Researcher: Which surface does this minibinder cover on its target, immunity protein 51 of a Bacillota polymorphic toxin system?

Target sequence: MKKVKIYLDYHCFPVWIYNENGELINNDLPKELMEDKEVDNVFVEIQNFYDGLFIDNSIEFKYNGFKSDLDRQRFLKMIEEAINLIKSKLDDSYIIEQKIDI

Starting binder: MIRLELEDDGSWIVRKVFGKNIVEVLVIPKEPKVSEEYAKKLVGAFQILSEKYEEYKNDSEAFDELVKEIFHGVLGDGIEVIVSVSKKRKR

Predicted complex (target, then binder):
Amino acid sequence: MKKVKIYLDYHCFPVWIYNENGELINNDLPKELMEDKEVDNVFVEIQNFYDGLFIDNSIEFKYNGFKSDLDRQRFLKMIEEAINLIKSKLDDSYIIEQKIDI
Amino acid sequence: MIRLELEDDGSWIVRKVFGKNIVEVLVIPKEPKVSEEYAKKLVGAFQILSEKYEEYKNDSEAFDELVKEIFHGVLGDGIEVIVSVSKKRKR
């Protein structure tokens, strides 16, 4: 079965698509959801939030982190809700896996 | 930066982003851990790819073939290696 992995990496969309051989085939929504603006917007928001945890300018690049634990918990809730949303719209042809350690 | 990720089944994912290209190597060792010699081969392969990236960054097909060529030699000894080149989101 194909896999949808939810994984955070700086300046990457947080959805990663693997074929049944374990090859990474796309860093985008699954083909079936490519035009689903609701799903798209939710994961773009997650990407923007995650990218905002970094300082990236002409002088330095570093992970700055969350302002507070409350802010971290809000982000984790965003991710949980996004995963529930994508699960509700995909059939059993996909395994959905979360690899979030933040 | 090279990302290293341990999967639940004991396999490893080694990944680096080169511009809009994502190069990912899935390592499925027969044994429970990857040898130091093999890990050095993987780092070396990614270093070679990093050195050549500027030459190939504007030719996606040539870059894909370069990746396959560089990682061809990391197969062996009860270790299954799956090499993929994919693209970051286009939008």

Modeller: It covers strands and neighbouring loops, where target Trp16, Tyr18 and Leu24 offer hydrophobic surface amid charged residues. Every structure and outcome here is computed, not measured.

Researcher: What about I13Y with E24I in the first round?

Modeller: Binder Ile13 grazes target Lys5 and Tyr18; binder Glu24 hydrogen-bonds to Tyr18 and rests against it and Leu24. The pair scores far below the parent, meaning the best design so far. No reliable complex is predicted, possibly because isoleucine cannot supply that bond.

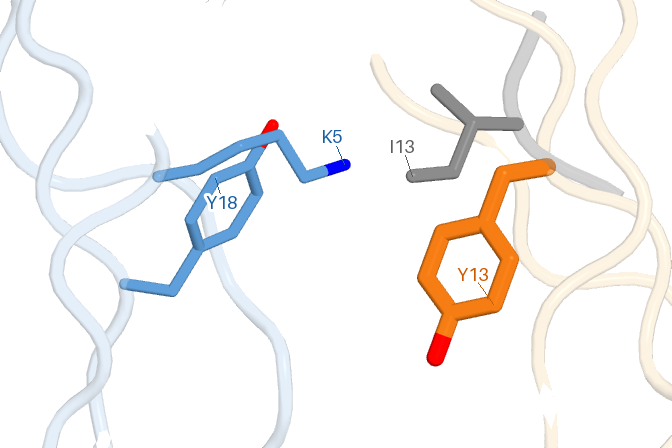
I13Y overlaid on the parent's pose near target Lys5 and Tyr18, with the old side chain gray, the new orange and target residues blue. Only one of the repeated predictions is pictured each time, with dashes for its possible hydrogen bonds; the text follows the consensus of the predictions, so the two can differ.

Researcher: And R3Q?

Modeller: Binder Arg3 forms a salt bridge with target Asp9. The variant scores about level with the parent, which stays. Glutamine still leans on Asp9, so the charge seems dispensable here.

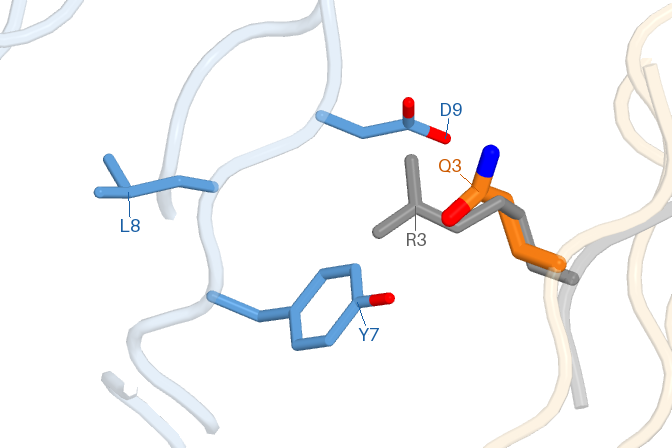
R3Q beside target Tyr7, Leu8 and Asp9.

Researcher: What does K88P do?

Modeller: Binder Lys88, in a loop, hydrogen-bonds to target His11's backbone and touches Cys12. Proline scores far below, with no dependable placement. It probably sacrifices that bond and constrains the loop.

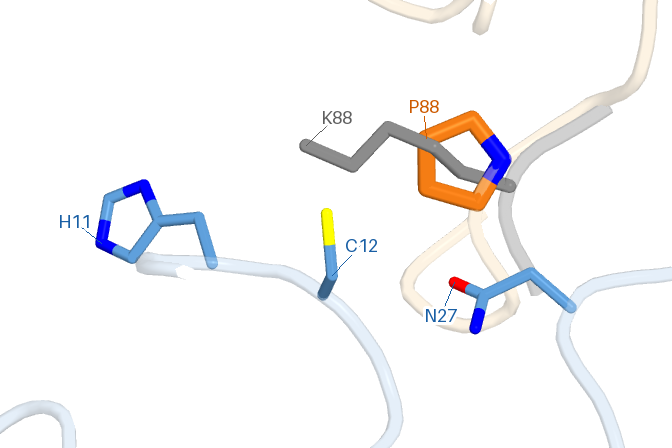
K88P near target His11, Cys12 and Asn27.

Researcher: How about R15L?

Modeller: Arg15, on the binder's second strand, lies against target Trp16 and hydrogen-bonds to Tyr18, close to the similarly charged Lys5. Leucine scores far below the parent. Its docking is uncertain, suggesting that hydrophobic contact alone is insufficient.

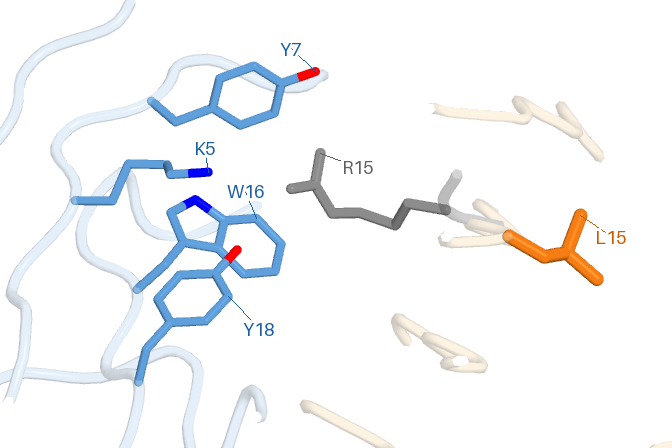
R15L among target Lys5, Tyr7, Trp16 and Tyr18.

Researcher: And R15I with V83H?

Modeller: These replace the same arginine and binder Val83, which skims target Glu23. This round also scores far below, without a settled complex. Isoleucine's side chain cannot hydrogen-bond either, though V83H may contribute.

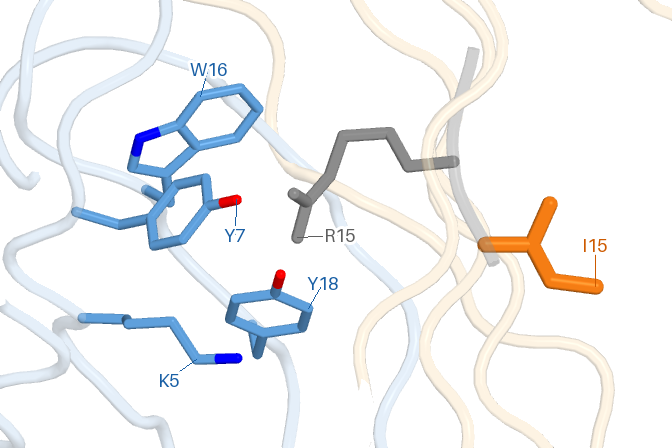
R15I overlaid on the parent's pose near target Trp16 and Tyr18.

Researcher: What of S86D with R89H?

Modeller: Binder Ser86 touches target Leu24. Binder Arg89 rests on target Phe13, pairs backbones with Asn27 and forms salt bridges with Asp28 and Asp40. Together the edits score far below, leaving the pose unresolved. Histidine, shorter and mostly neutral, probably serves those acids poorly.

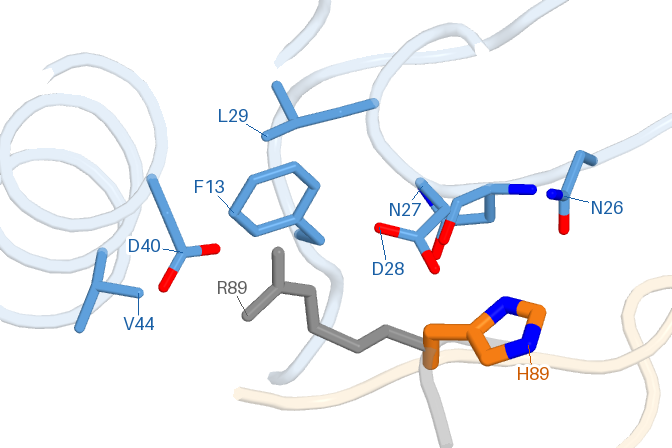
R89H near target Phe13, Asp28 and Asp40.

Researcher: E24L with K87N?

Modeller: Binder Glu24 bonds to target Tyr18, while binder Lys87 brushes target Asn26 and Asn27. The variant scores far below and has no clear placement. Losing glutamate's hydrogen bond is again plausible, but neither round isolates it.

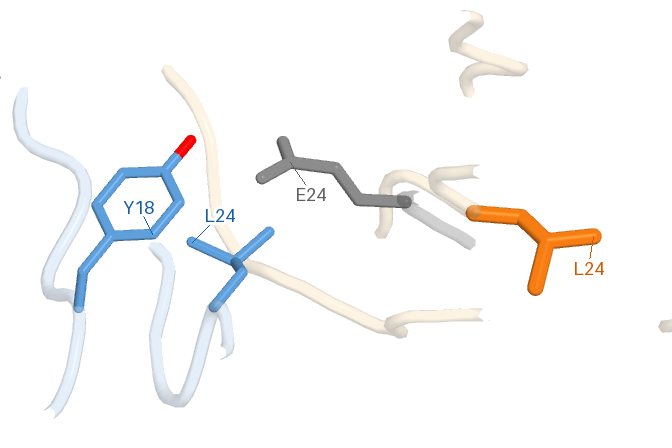
E24L overlaid on the parent's pose beside target Tyr18 and Leu24.

Researcher: How do E7R and R89E fare?

Modeller: Binder Glu7 pairs with target Lys3, Lys5 and Lys99, near Glu97; binder Arg89 pairs with the target aspartates. Reversing both charges scores far below. No convincing complex emerges, perhaps because attractions become repulsions.

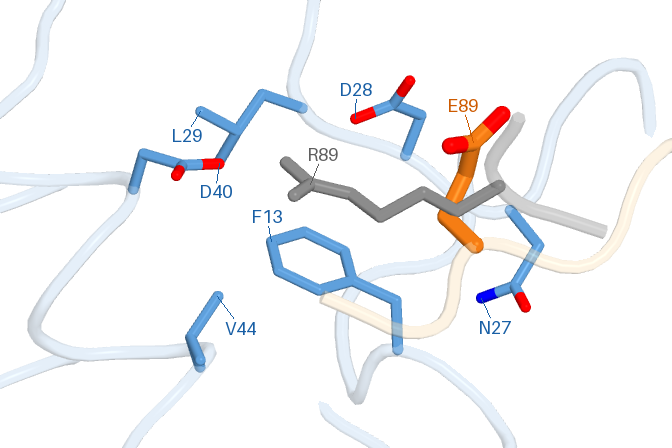
R89E near target Phe13, Asp28 and Asp40.

Researcher: And R15H with F46Y?

Modeller: Binder Arg15 contacts target Trp16 and Tyr18 near Lys5; Phe46, in the binder's helix, has no lasting target contact. This pair scores far above and becomes the parent.

Binder His15 nestles against target Tyr7 and Trp16 and hydrogen-bonds to Asp9. Its ring may ease repulsion from Lys5 while offering the polar bonding that leucine and isoleucine lack, although F46Y could share the credit. Elsewhere, binder Glu7 loses its bridges to target Lys3 and Lys5, and binder Asp8 no longer sits near target Glu97.

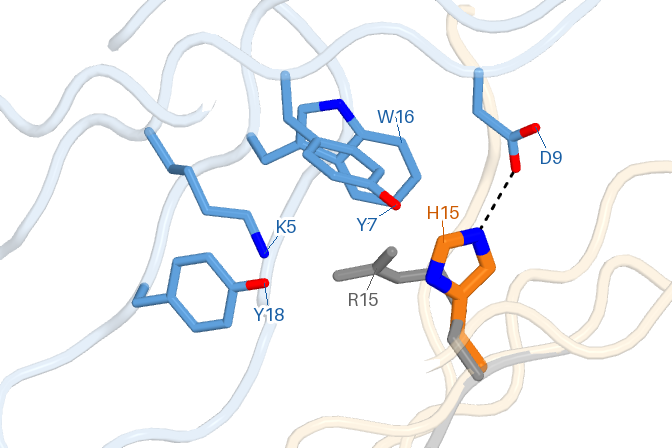
R15H among target Tyr7, Asp9 and Trp16.

Researcher: What about E54P with I82T?

Modeller: Binder Glu54 is helical, without a regular target partner; binder Ile82 leans on target Glu23. The result scores far below the new parent, with uncertain docking. Proline may disrupt the helix, or threonine may pack less well.

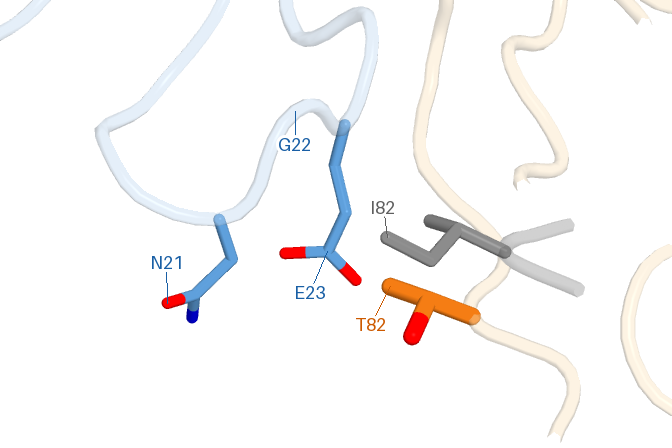
I82T overlaid on the parent's pose near target Asn21, Gly22 and Glu23.

Researcher: E7N with K30E?

Modeller: Binder Glu7 still bridges to target Lys99 near Glu97; the binder's loop residue Lys30 makes no consistent contact. The pair scores above the parent and is carried forward. Binder Asn7 hydrogen-bonds to target Lys99, plausibly keeping a partner while avoiding repulsion from Glu97, though K30E may matter too. Binder Leu26 gains contact with target Gly22, and binder Ser86 and Arg89 add hydrogen bonds to target Leu24 and Asn27, respectively.

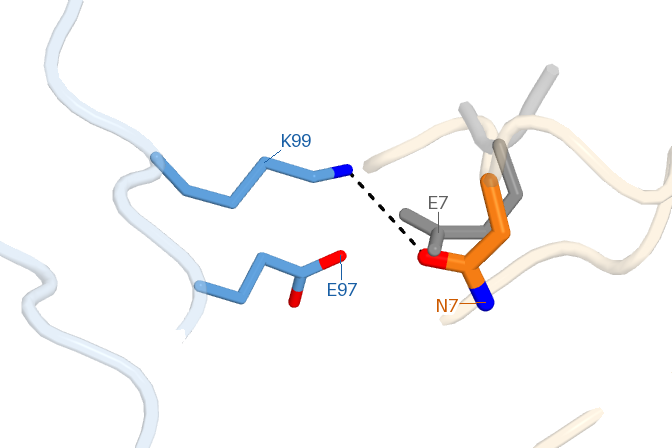
E7N beside target Glu97 and Lys99.

Researcher: How about E5M with I22W?

Modeller: Binder Glu5 bridges to target Lys5 and touches Tyr7; binder Ile22 fits against target Trp16, Leu24 and Asn27. This round scores far below, giving no trustworthy pose. Tryptophan may be too bulky, and methionine cannot keep the salt bridge.

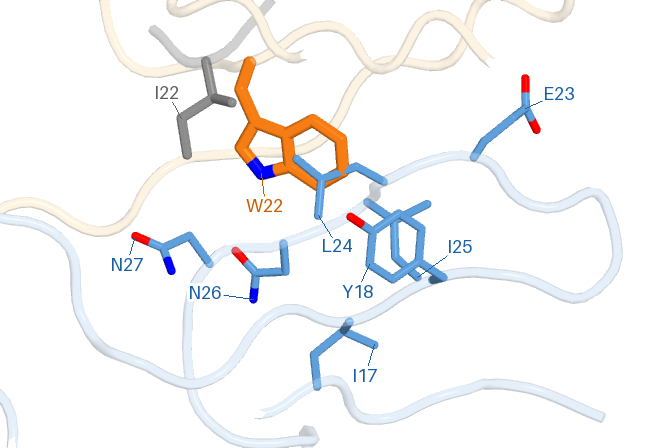
I22W overlaid on the parent's pose near target Tyr18, Leu24 and Asn27.

Researcher: And S86F with R89Y?

Modeller: Binder Ser86 bonds to target Leu24's backbone, and binder Arg89 engages target Phe13, Asn27 and the aspartates. The aromatic pair scores far below, its position unresolved. Crowding and lost charge pairing are both plausible causes.

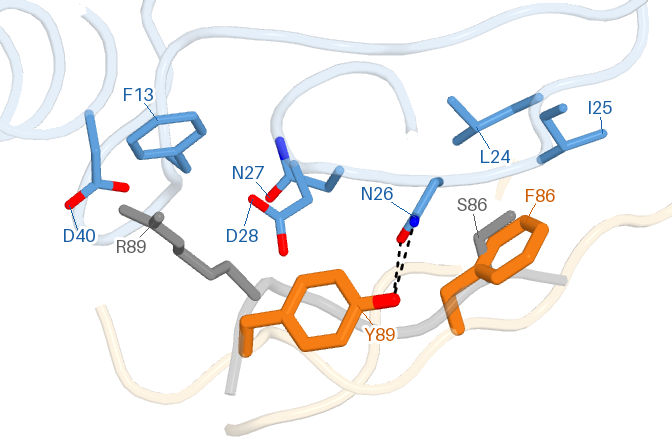
R89Y and S86F near target Phe13, Leu24, Asp28 and Asp40.

Researcher: What does N21T do?

Modeller: Asn21, on the binder's third strand, has no persistent target contact. Threonine scores above, giving a new parent. It has no such contact either, and binder Ser86 loses its hydrogen bond to target Leu24, so contacts don't explain the gain. Threonine's preference for strands might.

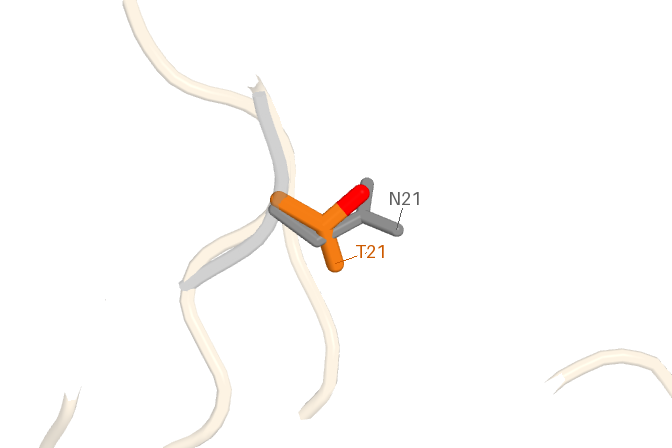
N21T, with no target residue close enough to draw.

Researcher: S84H with R91S?

Modeller: Binder Ser84 touches target Glu23 and Leu24, bonding to the latter's backbone; binder Arg91 grazes target Gln47. The variant scores far below. Binder His84 keeps serine's contacts, while Ser91 has no stable partner. Binder Arg3 gains contact with target Tyr7, but binder Asn7 loses its bond to target Lys99, and binder Leu26 leaves target Gly22. The larger histidine may shift the interface.

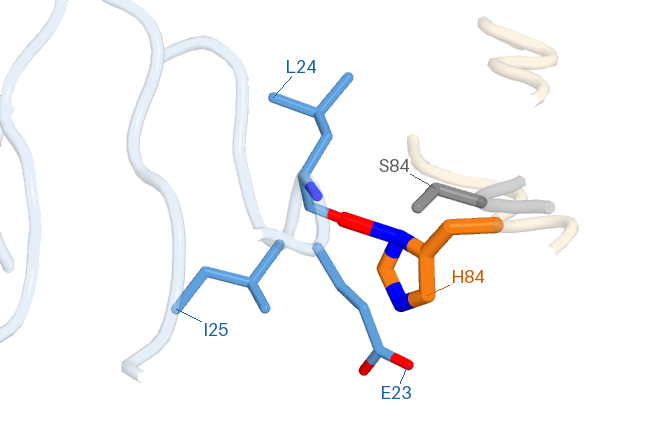
S84H beside target Glu23, Leu24 and Ile25.

Researcher: What of K88A with R89P?

Modeller: Binder Lys88 contacts target His11 and Cys12, and binder Arg89 target Phe13, Asn27 and the aspartates. Replacing both scores far below, with no reliable arrangement. Proline lacks arginine's charge and backbone NH, and alanine lacks lysine's reach, which probably unseats the loop.

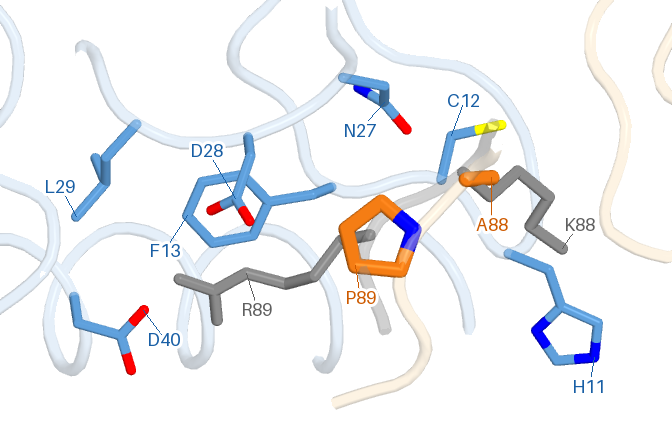
R89P and K88A near target His11, Cys12, Phe13 and Asp28.

Researcher: And R3K with I22L?

Modeller: Binder Arg3 now hydrogen-bonds to target Tyr7 and Leu8's backbone besides bridging to Asp9; binder Ile22 meets target Trp16, Leu24 and Asn27. The pair scores far below. Lysine keeps only the salt bridge, while leucine keeps isoleucine's partners. Binder Asn7, Leu26 and Ser86 lose contacts, suggesting that small shape changes spread across the sheet.

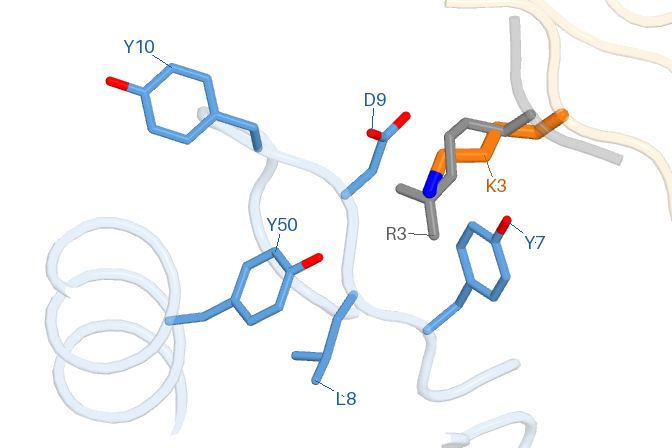
R3K near target Tyr7, Leu8 and Asp9.

Researcher: How does R3I fare?

Modeller: It replaces the same arginine, which engages target Tyr7, Leu8 and Asp9. Isoleucine scores below the parent. It only brushes Tyr7 and Asp9, and binder Glu5 loses a bridge to target Lys99. Since an earlier parent tolerates glutamine, reach and polarity may matter more than charge.

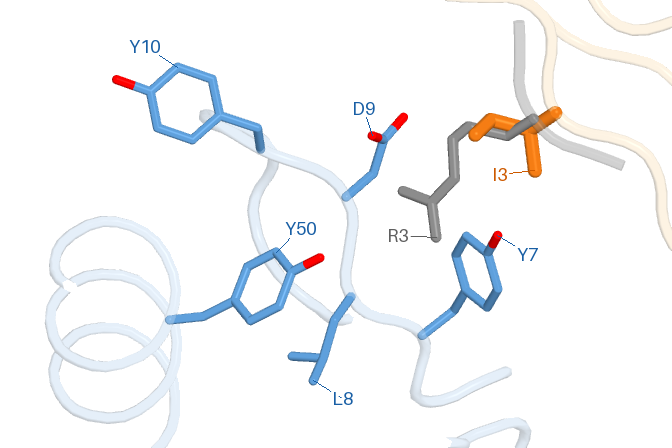
R3I near target Tyr7, Leu8 and Asp9.

Researcher: Which design ranks highest overall?

Modeller: The one carrying E7N, R15H, N21T, K30E and F46Y, which ranks far better than the start.

Its sequence: MIRLELNDDGSWIVHKVFGKTIVEVLVIPEEPKVSEEYAKKLVGAYQILSEKYEEYKNDSEAFDELVKEIFHGVLGDGIEVIVSVSKKRKR

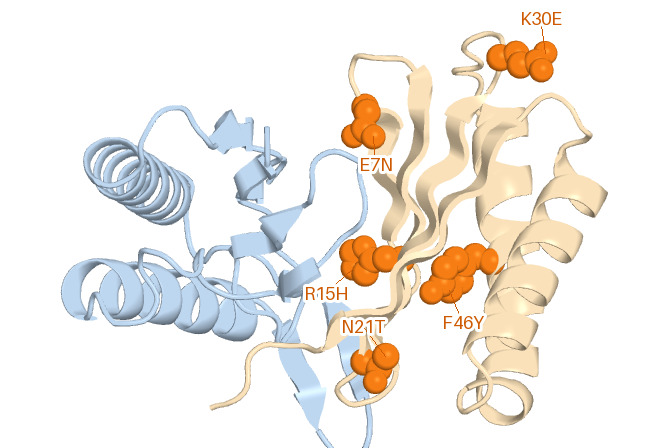
The final complex, with the target pale blue, the binder pale orange and side chains that differ from the start as orange spheres.

Researcher: What does this target want from a binder?

Modeller: The predictions favor a closely fitting sheet that combines packing with hydrogen bonds. Centrally, that means binder His15 against target Tyr7, Asp9 and Trp16, binder Ile22 against target Trp16 and Leu24, and binder Glu24 bonding to target Tyr18. Small serines at binder positions 84 and 86 suit target Leu24, with binder Leu26 and Ile82 packing alongside.

On the binder's first strand, they favor a long polar residue at 3, glutamate at 5 for the target's lysines, and neutral asparagine at 7. In its tail, they favor Lys88 for target His11's backbone and Arg89 for target Asp28 and Asp40.

They disfavor aliphatic replacements at binder positions 3, 15 and 24, added bulk at 22, 84 and 86, and proline or lost positive charge at 88 and 89. Many of these preferences come from paired edits, so their individual weights remain uncertain.